The target is the crossover junction endodeoxyribonuclease RuvC from Alphaproteobacteria.

Target sequence: MRVMGIDPGLRNCGWGVIEVDGPRQRHVANGTVRPEGKAMGDRLLSLHQLLSAVFAAMAPDACAVEQTFVNRDGAGTLKLGQARGVVMLVPAQAGLTVGEYAPNAVKKAVVGVGHAHKNQILHMVKMQLPGCDPHSPDAADALAIALCHAAHVQTSGRLAAAVARA

Starting minibinder sequence: SIIAIIIVTIKIKISEIQIRRKKEQYSEAADKLDEGGHGKGENDRLVQRMNDYQFQVNNLKLKADDLDVELQVLKEAAQ

Co-folded model of the target and the binder:
Amino acid sequence: MRVMGIDPGLRNCGWGVIEVDGPRQRHVANGTVRPEGKAMGDRLLSLHQLLSAVFAAMAPDACAVEQTFVNRDGAGTLKLGQARGVVMLVPAQAGLTVGEYAPNAVKKAVVGVGHAHKNQILHMVKMQLPGCDPHSPDAADALAIALCHAAHVQTSGRLAAAVARA
Amino acid sequence: SIIAIIIVTIKIKISEIQIRRKKEQYSEAADKLDEGGHGKGENDRLVQRMNDYQFQVNNLKLKADDLDVELQVLKEAAQ
């Protein structure tokens, strides 16, 4: 099962892809898309086009994103929601349901194995995905989101039981 | 101008560094909350700190995006 994590952003949108085989997970790819354009519509179109190209190349079976906190000002909330809407649209166009996780849930899923302080997420991602070499902090965050989703899917056990009976 | 491009590029890098710092502070506060052994008042303050760090991350991301647009305008004007 191929799982893609996405860290939404208008300037930098991180993505990371892992392969999950039962209890095993391995790195497939990671990167960052950088939307171009000055007007919001042009930037959203660029984000959609770049992320769609990554999605087509990676062909994930499952997708997840980090939840965004509601900002205290309406204009900021709107801009964050616009970028997030595009990030949600791309997997939906491929018929995928998108998992959503709070930042603390992502941290717990990745860090709950060991103690780390500086660059906690990056350190633990490298330990769990040997050889991943994230291209950016946003790509490392996206790999962490993918790991979080993979853990949630396997915790249910329901899919593994269904596969065993087929 | 070239000087304006350099200044805006530095501002973007500062914003990116500040984003990383605030995400680390969020993680540290979350660790303290998960450890337990604090009074109710201290737990409430930790939750408030975590929320404030996330608002700061969001604001820094929006600022970095606005600066990125400004940088594109400046680069086009310099061509």

Nothing here was measured: all structures and all effects on binding are a model's predictions.

Q: What does Val73Tyr, in the binder's second helix, do to the starting design?

A: Computed binding stays about level. Valine rests against Lys38 in a target loop, and tyrosine does the same, so the larger ring finds no new partner. The starting design remains the parent sequence, the running best on which each trial is built.

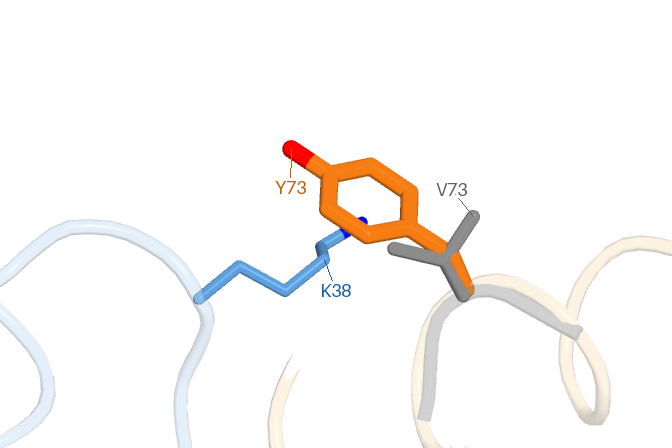
Val73Tyr beside target Lys38, with the old side chain gray, the new one orange and target residues blue. Throughout, dashed lines are the polar contacts of just the one model drawn; the text counts only contacts that most of the models share.

Q: How does the binder fare with Asn58Trp and Gln72Asn, both in the second helix?

A: It is far inferior by the score. In the parent sequence, Asn58 hydrogen-bonds to the backbone of target Phe69 and lies against target Leu80, while Gln72 hydrogen-bonds to the backbone of target Gly37. The variant cannot be placed reliably on the target. Tryptophan may be too bulky or asparagine too short, but the trial cannot separate them. Both are dropped.

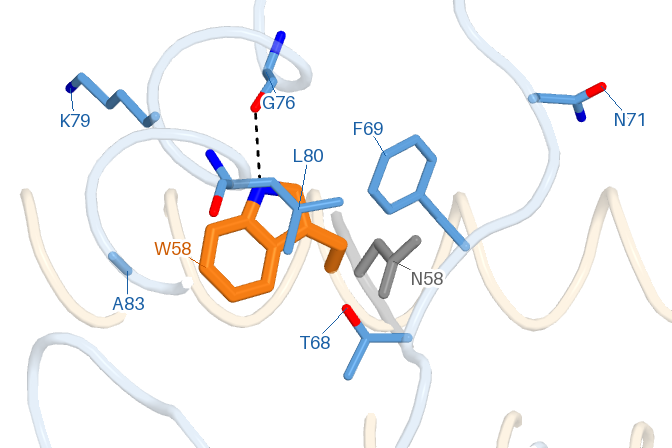
Asn58Trp with target residues including Phe69, Asn71 and Leu80.

Q: What follows from Tyr26Arg in the first helix?

A: Predicted affinity hardly moves. Tyrosine lies against target Pro103 and Asn104, whereas arginine keeps only Pro103. Nearby, binder Ser27 gains a hydrogen bond to target Lys107, which may offset the loss. Tyr26 stays.

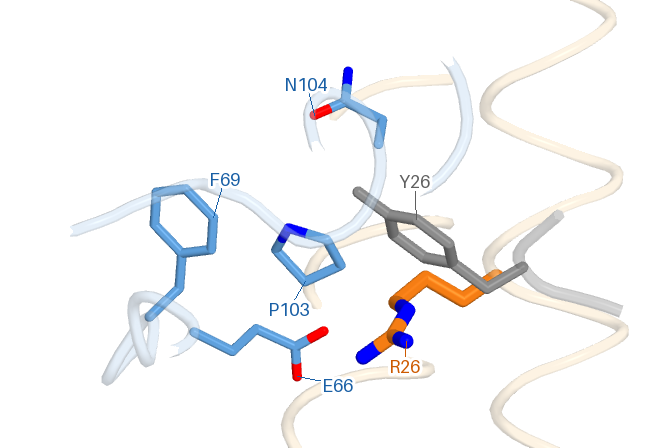
Tyr26Arg with target Phe69, Pro103 and Asn104.

Q: What is the effect of Glu16Tyr, also in the first helix?

A: It is expected to reduce affinity greatly. Glutamate forms a salt bridge with Arg11 in a target loop, and with tyrosine the model finds no dependable binding arrangement. A neutral ring cannot supply the negative charge, and its bulk may add to the trouble. The parent sequence keeps Glu16.

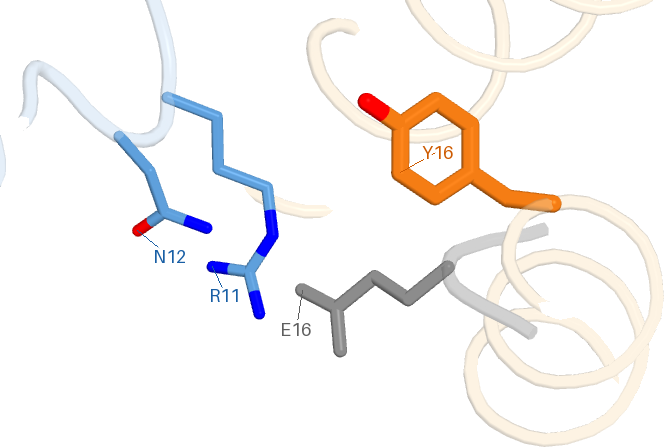
Glu16Tyr, laid onto the earlier design's pose, with target Arg11 and Asn12.

Q: What happens with Glu76Arg, near the end of the second helix?

A: Computed binding goes down. Glutamate pairs with target Lys38, while arginine makes no lasting contact with the target. The likely reason is that reversing the charge replaces attraction to the lysine with repulsion. The substitution is discarded.

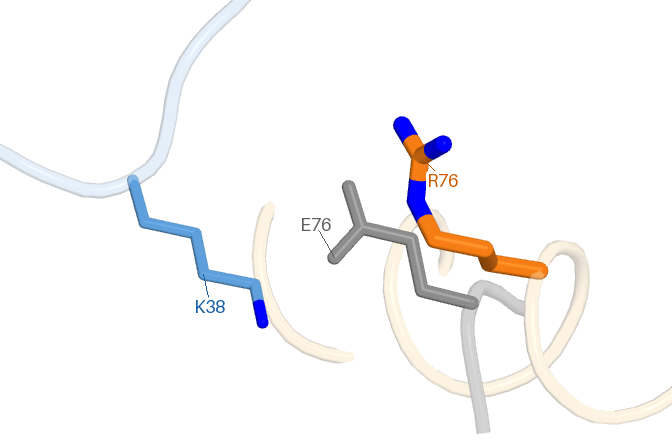
Glu76Arg beside target Lys38.

Q: How does Val73Arg compare with the parent sequence?

A: The two are about equal by the score. Arginine rests against target Lys38 just as valine and tyrosine do, even though it shares the lysine's charge. This contact seems to need only some side-chain carbon to lean on. Val73 is retained.

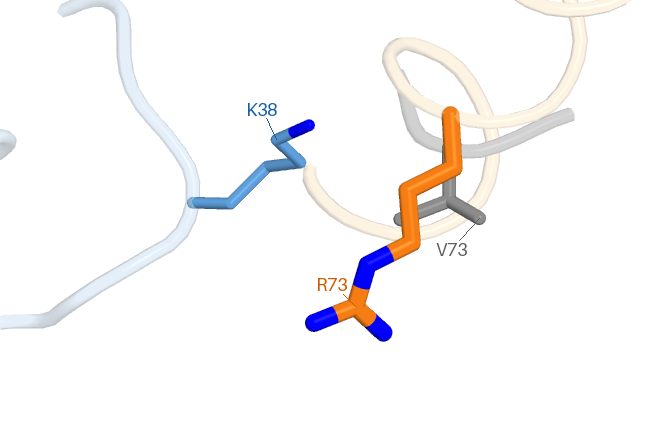
Val73Arg beside target Lys38.

Q: What comes of Ala30Leu in the first helix together with Ala64Ser in the second?

A: The pair is superior by the score. Ala30 only grazes target Asn104, but leucine settles against both Asn104 and Lys107 on a target helix. Position 64 merely brushes target Arg11, as either alanine or serine. Elsewhere, binder Ser27 gains side-chain and backbone hydrogen bonds to target Lys107, and binder Lys23 gains a salt bridge to target Asp7.

Leucine plausibly fills space along the carbon chain of the lysine, although neither substitution is tested alone. Both enter the parent sequence.

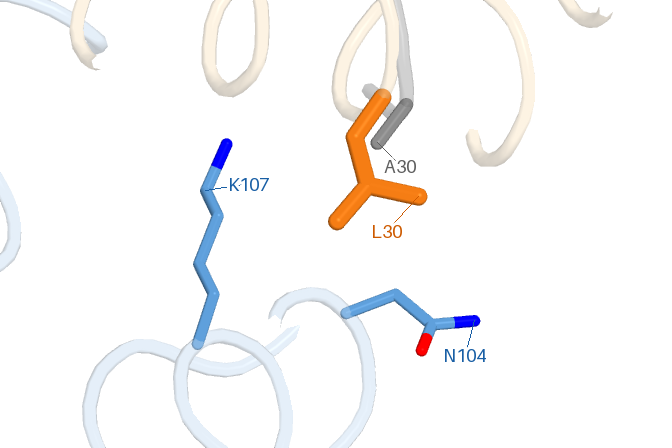
Ala30Leu with target Asn104 and Lys107.

Q: Where does Asn58Arg leave the new parent sequence?

A: Computed binding goes down sharply. Arginine touches target Thr77 and Leu80, but it gives up the asparagine's hydrogen bond to the backbone of target Phe69. Farther along the helix, binder Gln72 and Glu76 lose their packing against target Gly37 and Lys38. A short amide seems to fit here, where a long side chain may displace the helix. Asn58 stays.

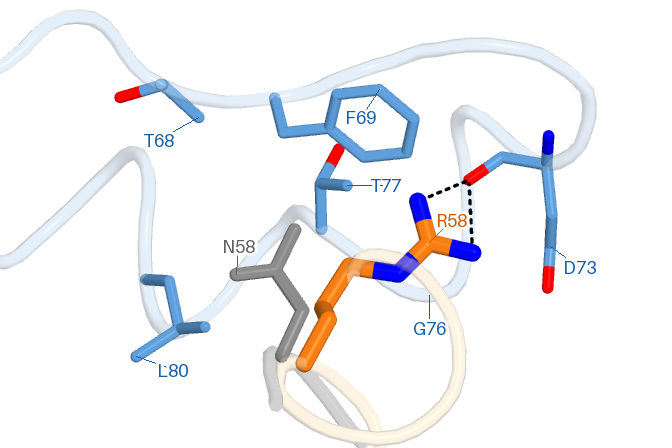
Asn58Arg with target residues including Phe69, Thr77 and Leu80.

Q: What do Ser27Val in the first helix and Phe55Ala in the second do together?

A: They are expected to reduce affinity by a wide margin. Valine has no hydroxyl, and it lies against target Pro103 and Asn104 in place of the serine's hydrogen bonds to target Lys107. Alanine loses the contact that Phe55 makes with target Asn71.

Binder Arg20 gains a salt bridge to target Asp138, but binder Lys23 loses its bridge to target Asp7, and binder Gln72 and Glu76 lose packing on the target's Gly37–Lys38 loop. Either substitution could be responsible, and neither is kept.

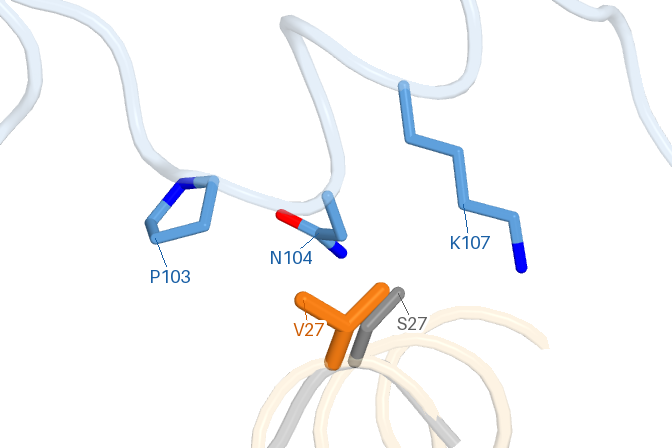
Ser27Val, with the old binder laid onto the new pose, beside target Pro103, Asn104 and Lys107.

Q: How does Glu16Tyr fare now that the parent sequence carries Leu30 and Ser64?

A: Again the variant is far inferior by the score. Here Glu16 hydrogen-bonds to target Asn12 as well as pairing with target Arg11, and tyrosine once more leaves the binder's placement uncertain. The repeated result suggests that this glutamate is an anchor, and it remains.

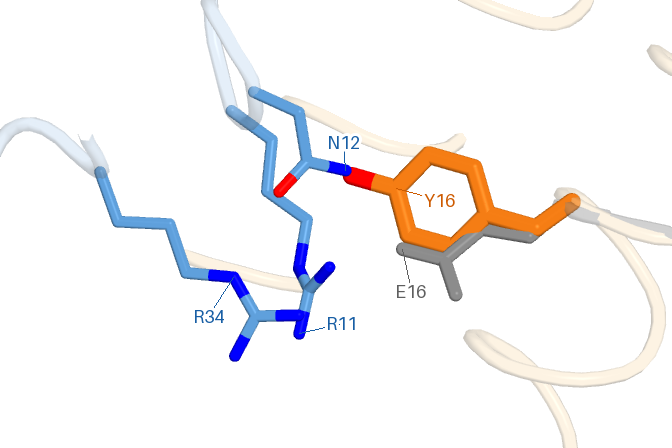
Glu16Tyr, laid onto the earlier design's pose, with target Arg11, Asn12 and Arg34.

Q: What does Asp65Tyr, in the second helix, bring about?

A: It is expected to enhance affinity. Aspartate touches target Leu10 and forms salt bridges with target Arg43 and Lys79. Tyrosine gives up those bridges and lies against target Leu10, Met40 and Arg43. Binder Asp66 also loses its bridge to target Lys79, and binder Val69 its contact with target Arg43.

Covering the nonpolar leucine and methionine with a ring appears to be worth more than these charge pairs, which must compete with water. Tyr65 joins the parent sequence.

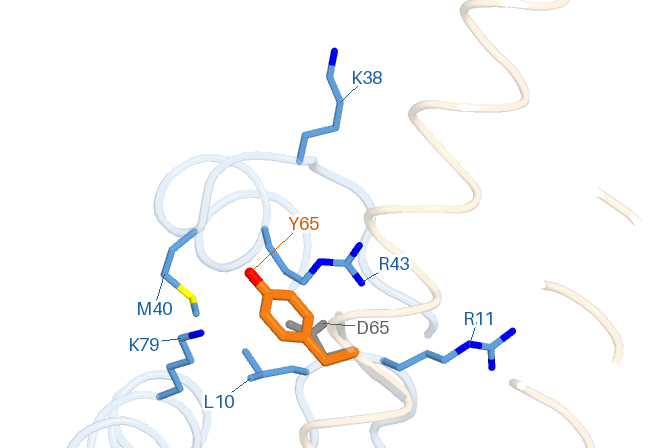
Asp65Tyr with target residues including Leu10, Met40, Arg43 and Lys79.

Q: What is the result of Leu30Lys in the first helix?

A: Computed binding goes down steeply. Leucine touches target Asn104 and Lys107, while lysine keeps only Asn104. Binder Ser27 loses its packing and backbone hydrogen bond with target Lys107, and binder Tyr26 leaves target Pro103. A positive charge near the target's Lys107 and Lys108 probably loosens this stretch of helix. Leu30 stays.

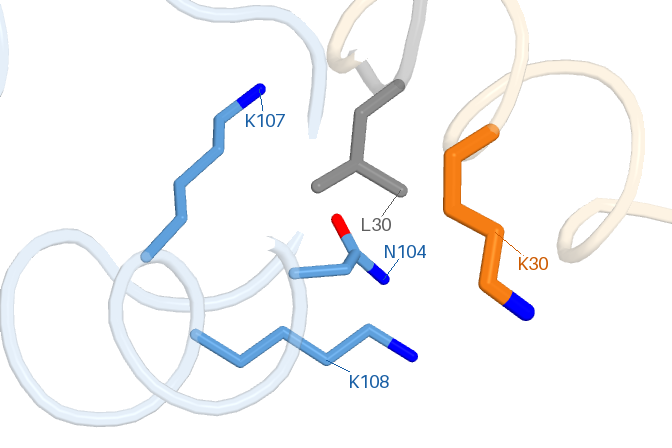
Leu30Lys with target Asn104, Lys107 and Lys108.

Q: How do Glu24Pro in the first helix and Leu62Val in the second affect the design?

A: By the score, the variant is much inferior. Glu24 has only a glancing contact with target Gln120, and proline has no stable one. Leu62 lies against target Gly76, Lys79 and Leu80, and the shorter valine misses Lys79. Binder Ser27 and Leu30 both lose packing with target Lys107.

New contacts, from binder Lys23 to target Glu66, binder Asp34 to target Asn104 and binder Lys61 to target Leu80, do not compensate. Proline may bend the helix and valine may underfill its site, but their effects cannot be told apart. Both are discarded.

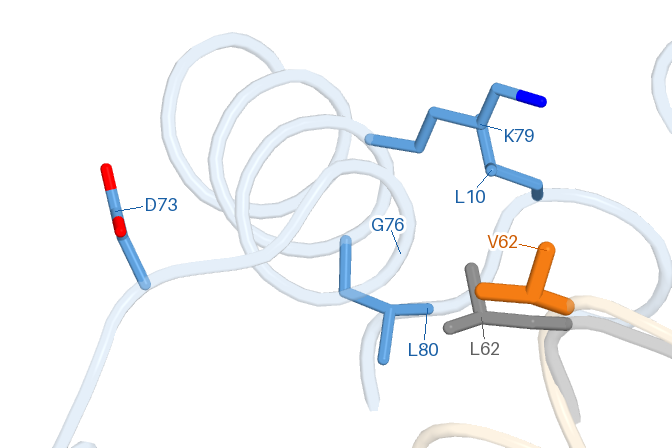
Leu62Val with target residues including Gly76, Lys79 and Leu80.

Q: What does Asn59Asp do in the second helix?

A: Computed binding is essentially unchanged. Neither side chain keeps a contact with the target, so the added charge apparently has nothing to act on. The parent sequence stands.

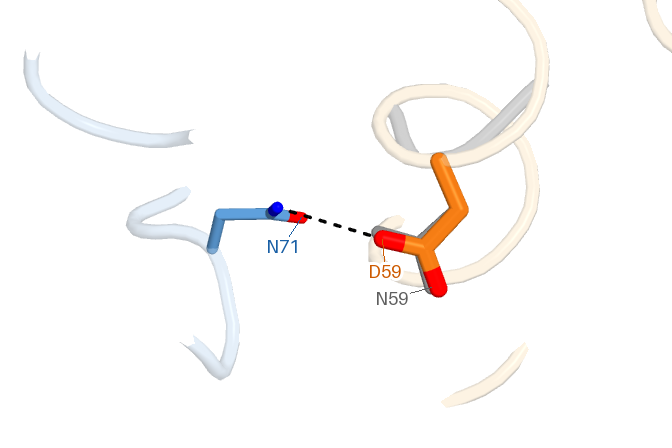
Asn59Asp near target Asn71.

Q: And Asn59Ser, at the same position?

A: This variant is level with the parent sequence by the score. Serine also makes no persistent contact with the target, suggesting that small polar residues are interchangeable here. Asn59 is kept.

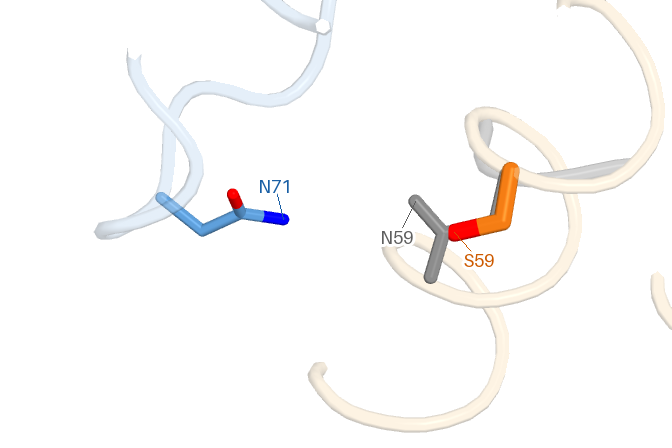
Asn59Ser near target Asn71.

Q: What is the outcome of Tyr65Leu with Glu76Phe, both in the second helix?

A: Together they are expected to reduce affinity substantially. Leucine still touches target Leu10 and Arg43 but no longer reaches target Met40. Phenylalanine only skims target Lys38, where glutamate forms a salt bridge. Binder Gln72 also loses contact with that lysine, although binder Ser64 gains a hydrogen bond to target Arg11. The smaller nonpolar contact and the missing charge may each contribute. Neither substitution is carried forward.

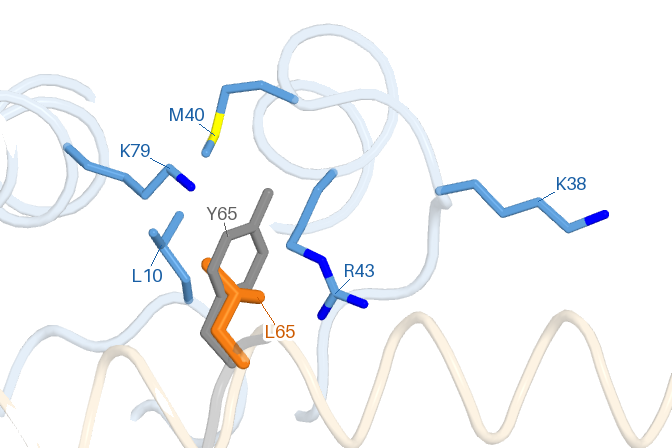
Tyr65Leu with target residues including Leu10, Met40 and Arg43.

Q: What happens with Gln72Trp in the second helix?

A: Computed binding goes down. Tryptophan lies against target Gly37 and Lys38 as glutamine does, but it lacks the hydrogen bond to the Gly37 backbone, and binder Glu76 loses its salt bridge to target Lys38. Bulk seems a poor replacement for these polar links, so Gln72 stays.

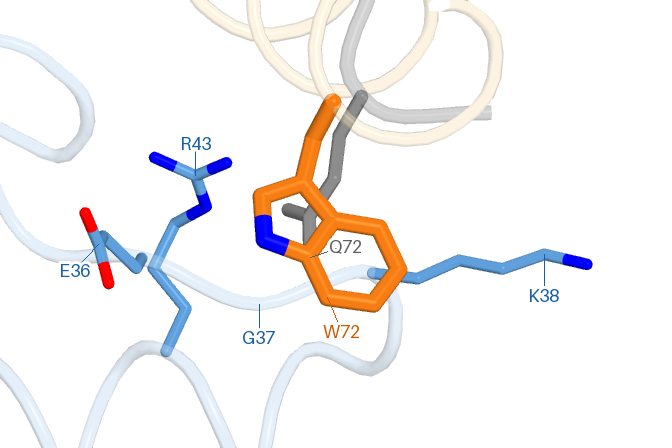
Gln72Trp with target Glu36, Gly37, Lys38 and Arg43.

The best design overall carries Ala30Leu, Ala64Ser and Asp65Tyr. It is far superior to the starting design by the score, and its interface is predicted with confidence.

Final sequence: SIIAIIIVTIKIKISEIQIRRKKEQYSEALDKLDEGGHGKGENDRLVQRMNDYQFQVNNLKLKSYDLDVELQVLKEAAQ

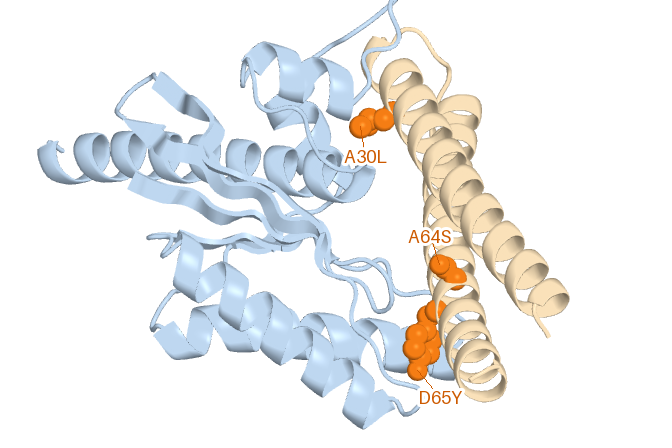
The whole final complex, with the target pale blue, the binder pale orange and the side chains that differ from the start as orange spheres.

Against this target, the predictions favor nonpolar bulk at two binder positions: leucine at 30, against target Asn104 and Lys107, and tyrosine at 65, over target Leu10, Met40 and Arg43. They also favor acidic side chains at 16 and 76, facing target Arg11 and Lys38, and amides at 58 and 72 that can hydrogen-bond to the target's loop backbones. Binder Ser27, Phe55 and Leu62 look worth keeping, though each was changed only as part of a pair. Positions 26, 59 and 73 tolerate the replacements tried, without predicted gain.

The predictions argue against positive charge at binder positions 30 and 76, which face target lysines, and against replacing the polar anchors at 16, 58 and 72 with larger side chains. Proline within a helix is also best avoided, on general chemical grounds.